How does a small helical protein hold on to a surface that is greasy in the middle and acidic at the edges? That was the problem posed by this site on a phage tail assembly chaperone from the Stutzerimonas stutzeri group, where aromatic and aliphatic side chains lay beside aspartates and glutamates.

The target sequence: MAARKAAPAASLRAQVVDPFRNLKSEVVDVPEWGAKVVVRGLKLGEWREYNRMAALLSPALVEGDTQADAEREREPWEAFGIDALYAFVVVASLHDENRAPVFSAEPVQRAQDVAEVAATFSAVHDRLAAKAFELSGIGMAEKGEAPPDPVDEAGNG

The starting design, a 72-residue minibinder: DRRRAGRRVASRDELDKRLKYLERRIKRILRRLRRASETDDDDGEEEYRPLQQQLFHLMYEYLRLRWAKNAQ

The predicted pose of the binder on its target:
Amino acid sequence: MAARKAAPAASLRAQVVDPFRNLKSEVVDVPEWGAKVVVRGLKLGEWREYNRMAALLSPALVEGDTQADAEREREPWEAFGIDALYAFVVVASLHDENRAPVFSAEPVQRAQDVAEVAATFSAVHDRLAAKAFELSGIGMAEKGEAPPDPVDEAGNG
Amino acid sequence: DRRRAGRRVASRDELDKRLKYLERRIKRILRRLRRASETDDDDGEEEYRPLQQQLFHLMYEYLRLRWAKNAQ
Repeated sequence: MAARKAAPAASLRAQVVDPFRNLKSEVVDVPEWGAKVVVRGLKLGEWREYNRMAALLSPALVEGDTQADAEREREPWEAFGIDALYAFVVVASLHDENRAPVFSAEPVQRAQDVAEVAATFSAVHDRLAAKAFELSGIGMAEKGEAPPDPVDEAGNG
Repeated sequence: DRRRAGRRVASRDELDKRLKYLERRIKRILRRLRRASETDDDDGEEEYRPLQQQLFHLMYEYLRLRWAKNAQ
């Protein structure tokens, strides 16, 4: 066996299409599960699906159903309100430690997986969703571990 | 990582009030997104993108504040 000095550089083609080279990701330790996971920022198509979900939620959450909404077949995640959006972010971003997706991207299965995550949504999922937002560039600007500002604490009332 | 629980944190009641405020804002944005999506003109599409960006930031802020409350 020969010692390898460095991994070969990935081809330019491979670099162009690899989401892990082109999007931010982070290994996250999840002691609650006895596991490490990799959270990746969302792809543009995943944010588009998030937006589609948000548009479907708005009338049912805040105004009650219209007749068109009452006649439409509902997706399984719609029952969970805004937690469906957080659950989608978890489902879309979550990978195992080998960077394989934990959840299927197939639309019917993904809708069911989002509903399952939303139904059991807890502090661990909050943490993972927050990481995915941050890796996607949302809410960034603070240096260091956590923002040391009193505005986030809502202390100046 | 630092032990941070003792930084000048808002009381649980203050966090609850802030969370309710953000929830109302999120609901208002969702209503506006629905109206914009039902408008098939350029004005609807121009309003749609800023609303999406605002929703992203409000949803993140809500999540962070919920996290802070649950850490107490």

Every structure and effect described here was computed from a model of the complex, not measured.

At the outset, the binder's second helix laid F56, M59, Y60, Y62 and L63 across target residues including W47, I82, Y86 and F133, while its R64 and R66 paired with acids. The first helix contributed L30 and R34. Each mutant was compared with the parent sequence, the best design up to that point, and all changes were to the binder.

The first mutant, D1Q, R31K and R34Q, was predicted to bind about as well as the parent. Q34 gave up a salt bridge to target D69 and settled against S58 and P59, while K31 reached V62 and position 1 stayed free. The new contacts may have offset the lost charge pair.

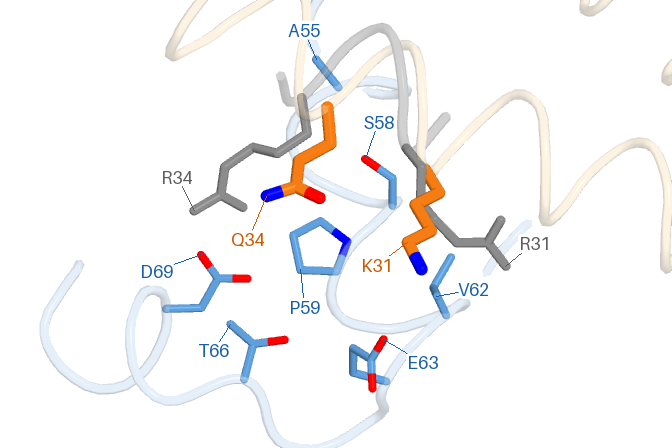
R34Q and R31K near target S58, P59, V62 and D69, with old side chains gray, new ones orange and target residues blue. Throughout, dashed lines are the polar contacts of just the one model drawn; the description keeps to bonds found in a majority of the models.

R18K, Y62F and R64Q together also left predicted binding essentially unchanged. F62 met target I82 and Y86 just as tyrosine had, and position 18 lay off the interface. Q64 lost the salt bridge to target E134, so that pair appeared dispensable.

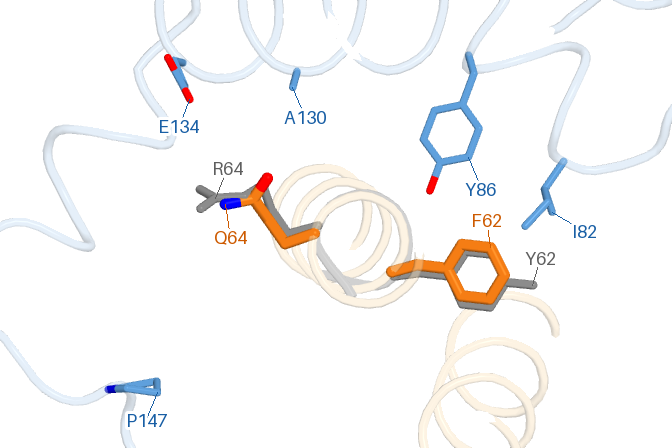
Y62F and R64Q with target I82, Y86 and E134.

L30V with R66K was strongly disfavored by the calculation, which found no reliable placement for the binder. In the parent, L30 touched target A54, and R66 bridged D83 and D126 while lying against Y86. Lysine keeps the charge but lacks arginine's broad, flat head, a possible cause, though the shorter valine could also have mattered.

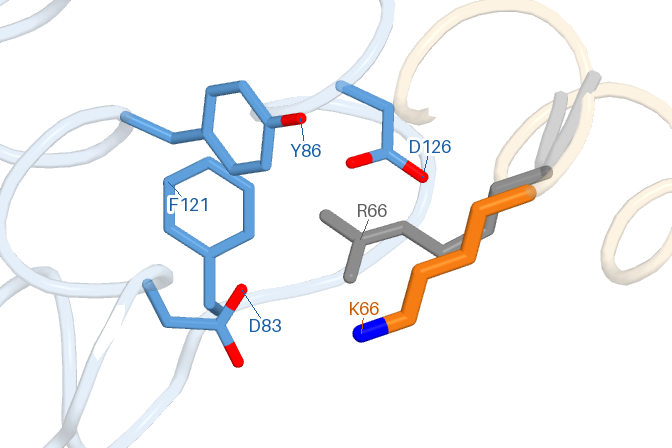
R66K, laid onto the parent's pose, with target D83, Y86 and D126.

Combining I26Y, L30V and R64I gave what was expected to be a weaker binder. Y26 gained contact with target I82 and L85, and V30 with A55 and S58, while I64 lost the E134 bridge. Since that bridge had seemed expendable, the contacts offered no clear explanation.

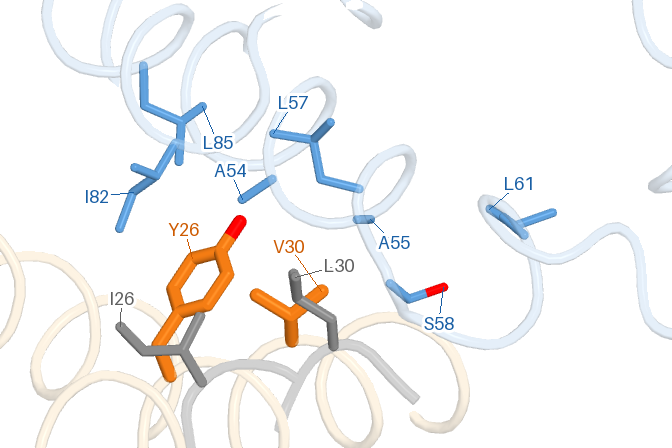
L30V and I26Y with target A54, A55, S58, I82 and L85.

The calculation was indifferent to R31K with Y60R. K31 only grazed target S58, as arginine had. Y60 had spread over target A130, F133, E134, I138 and G139, hydrogen bonding to E134, whereas R60 kept only F133. Such a broad footprint apparently counted for less than one might think.

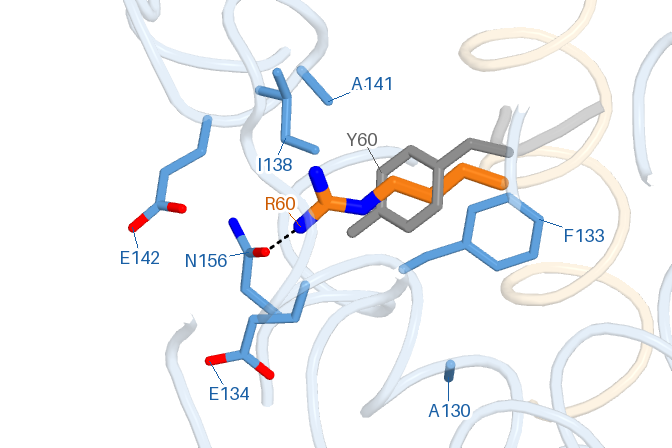
Y60R with target A130, F133, E134 and I138.

R8N, Q52N and W67D were predicted to diminish binding sharply. Position 8 made no lasting contact, and N52 still touched target N51. But where W67 had rested against target R127, the aspartate sat close to D126. Lost packing and repulsion between acids were the likeliest explanation.

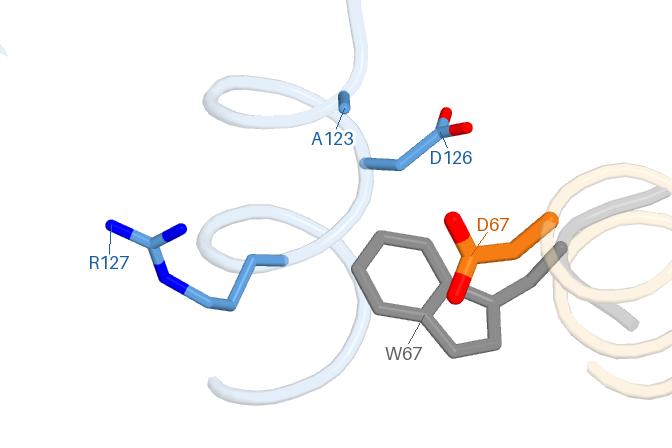
W67D with target A123, D126 and R127.

The mutant carrying R18I and Y60F was predicted to bind much worse. I18 remained away from the target, and F60 kept target A130, F133 and E134 but lost the hydrogen bond, along with I138 and G139. Arginine had lost more with no penalty, so these contacts did not account for the drop.

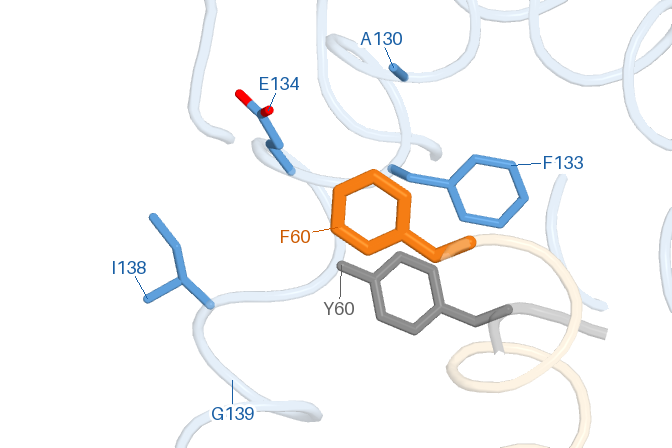
Y60F with target A130, F133, E134, I138 and G139.

With R7M, R34E and Y62L came a far weaker expected binder. E34 traded the bridge to target D69 for a hydrogen bond to S58, L62 kept Y86 but lost I82, and M7 touched nothing steadily. As neutral glutamine had been tolerated at 34, bringing negative charge toward an acidic region may have contributed.

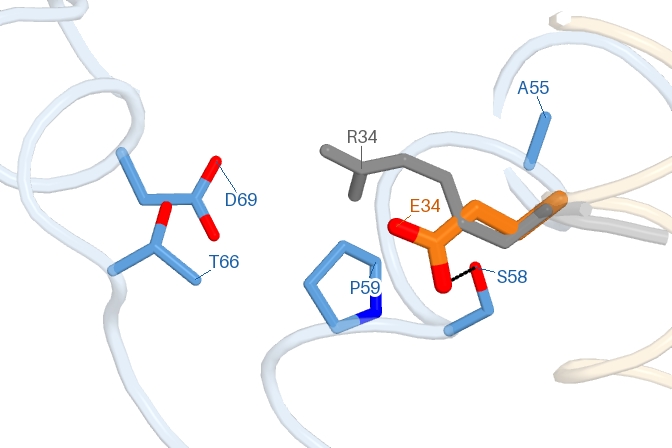
R34E with target S58, P59 and D69.

E38K with N70R was predicted to boost binding. E38 had made no steady contact, but lysine formed salt bridges with target D65 and D69. N70 had only brushed target D126, and arginine paired with it. Binder R34 also picked up D65. Both changes plausibly helped by meeting acids with positive charge, and this mutant became the parent sequence.

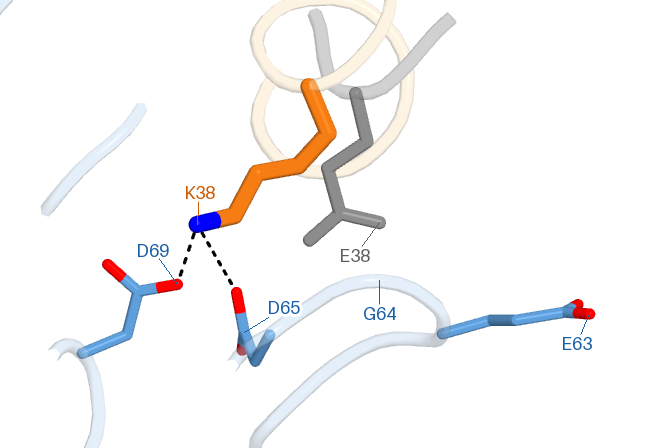
E38K with target G64, D65 and D69.

On that background, R7L and Q52F made no appreciable difference to predicted binding. Position 7 stayed off the target, and F52 lay against target N51 as glutamine had, finding no new partner for its ring. Binder R34 lost its bridge to D69 with little apparent consequence.

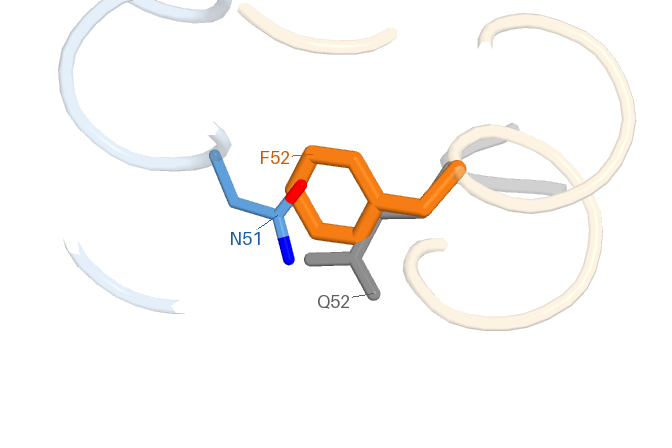
Q52F beside target N51.

The calculation heavily disfavored R4P, S37M and R66Y, and could not place the binder with confidence. In the parent, R4 was free and S37 only skimmed target A55. Tyrosine could not reproduce the salt bridges from R66 to target D83 and D126, which again cast suspicion on position 66 without isolating it.

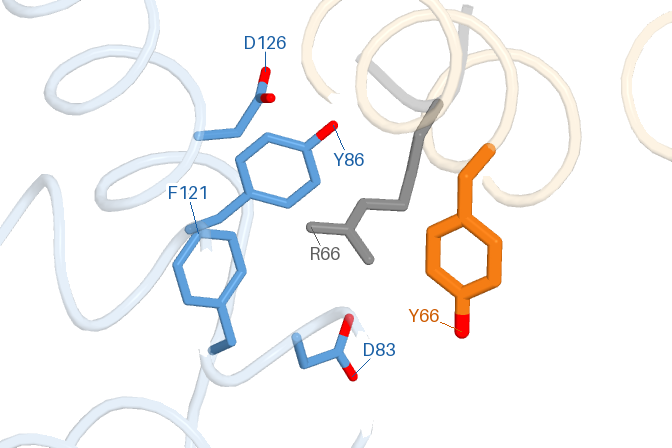
R66Y with target D83, Y86, F121 and D126.

R3S, R7L and Y60H yielded a binder expected to be about as strong as its parent. Neither loop position engaged the target. H60 retained only target F133 and lost the hydrogen bond to E134, further evidence that tyrosine was not essential there.

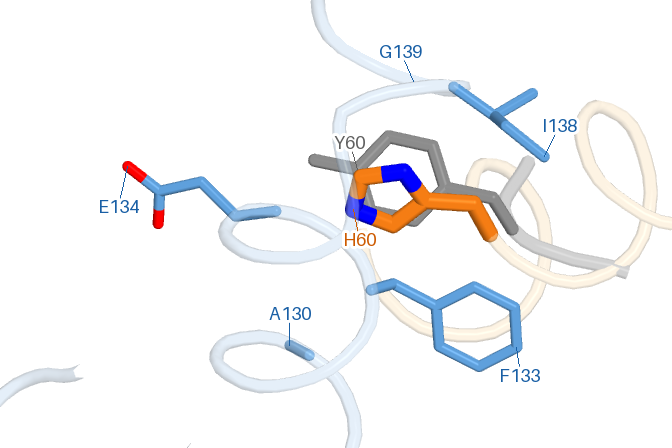
Y60H with target A130, F133, E134 and I138.

For K27Y, Y62K and L63V, predicted binding again held level. K62 hardly reached target Y86 and left I82, while the smaller V63 lost A129 and F133. However, Y27 added I82 to its contact with P59, and binder I26 moved onto I82 too, so the first helix may have compensated.

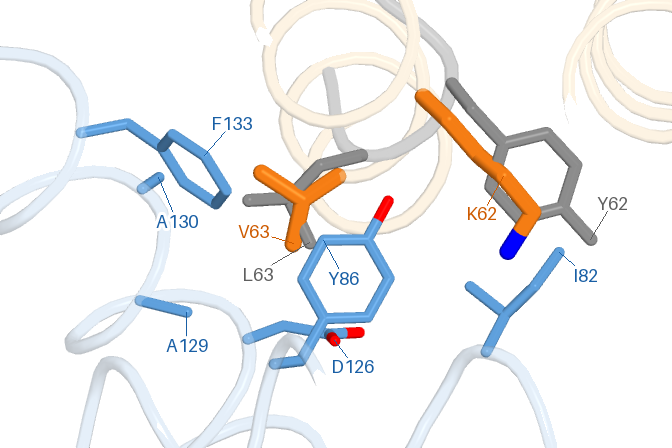
L63V and Y62K with target I82, Y86, A129 and F133.

The combination of R31V, L55H and Y62F was predicted to bind better. V31 moved from target V62 to P59, and F62 kept I82 and Y86. Where L55 had made only glancing contacts, histidine lay against target Y50 and hydrogen bonded to it. In the shifted pose, binder R34 also bonded to the backbone of A55. Histidine's polar ring was an attractive explanation, though no change was tested alone. All three were carried into the new parent sequence.

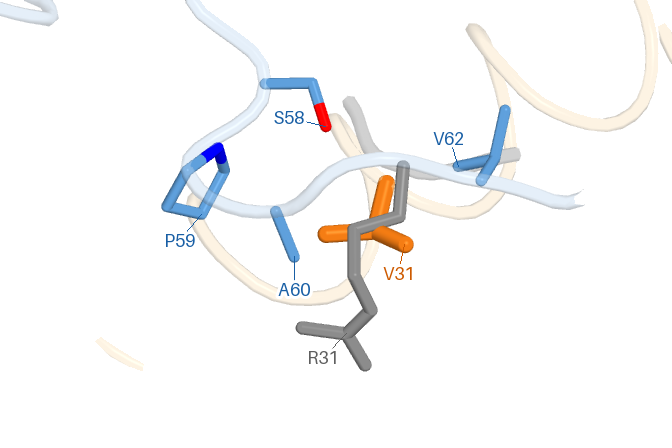
R31V with target S58, P59, A60 and V62.

L30T, F62Y and L63I were together expected to make a much weaker binder. T30 left target A54 and L57 for S58, and binder R34 lost its backbone hydrogen bond. Y62 kept the same partners, while I63 lost target A129 and F133. Valine at 63 had shed those without a net cost, which pointed tentatively to position 30.

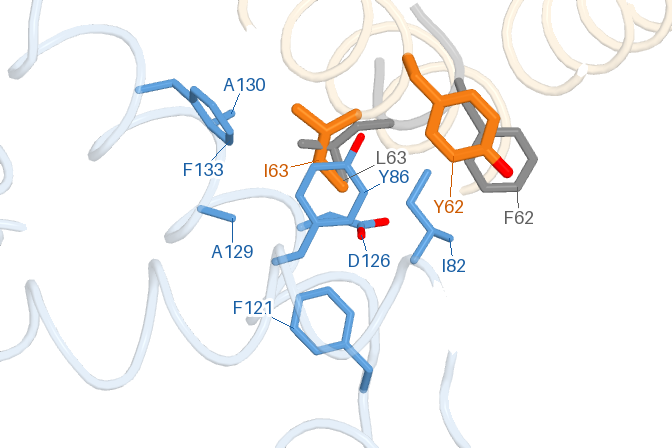
L63I and F62Y with target I82, Y86, A129 and F133.

Predicted binding diminished greatly with H55R and R70S, and no dependable complex emerged. These changes removed the histidine that bonded to target Y50 and the arginine that bridged D126 and touched S122 and A123. Serine is too short and uncharged to substitute, but either loss might have been responsible.

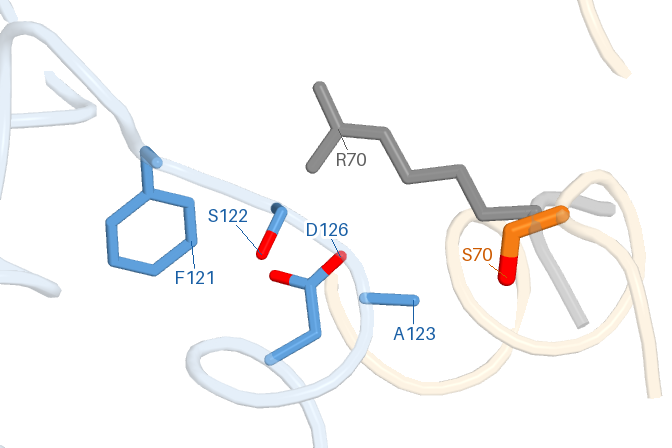
R70S with target S122, A123 and D126.

H57A with Y60F was neither favored nor disfavored by the calculation. H57 had no steady contact in this parent, and F60 kept most of tyrosine's packing while losing target I138 and the hydrogen bond to E134. The earlier drop with Y60F therefore probably reflected its companion change or its background.

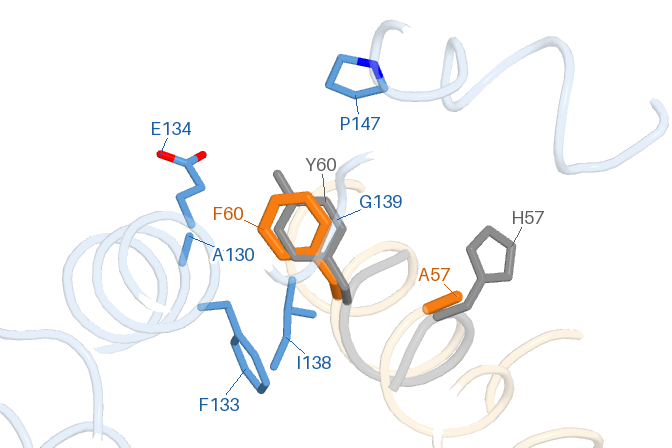
Y60F and H57A with target A130, F133, E134 and I138.

The best design overall thus carried R31V, E38K, L55H, Y62F and N70R. It was predicted to bind far better than the starting design, with a confidently modelled interface.

Its sequence: DRRRAGRRVASRDELDKRLKYLERRIKRILVRLRRASKTDDDDGEEEYRPLQQQHFHLMYEFLRLRWAKRAQ

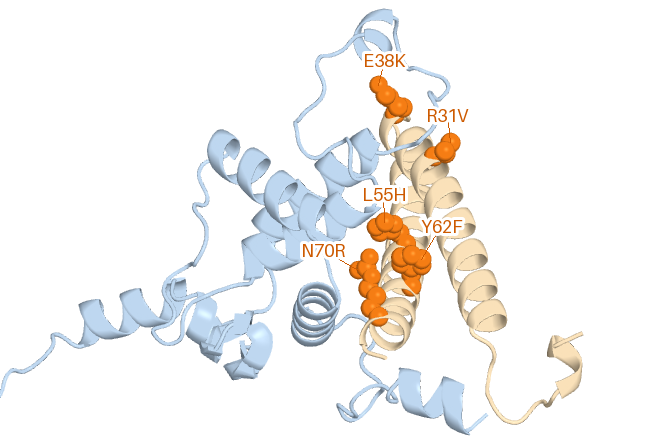
The final complex, with the target pale blue, the binder pale orange and side chains that differ from the start as orange spheres.

So what did this target want? The predictions favored a nonpolar core flanked by positive charge. Binder F56, M59 and L63 covered the surface around target W47, Y86 and F133, although 56 and 59 were never varied. The favored design added phenylalanine at 62 against target I82 and Y86, histidine at 55 bonded to Y50, and valine at 31 against P59. At the edges, it placed arginine at 66 and 70 toward target D83 and D126, and R34 and K38 toward the acidic stretch holding D65 and D69. Position 60 accepted several side chains, and the salt bridge from 64 seemed optional.

The predictions argued against acids at binder positions 34 and 67, against replacing R66 even with lysine, against shrinking L30, and against giving up H55 and R70 together. Because the changes always came in groups, each of these preferences remained an inference.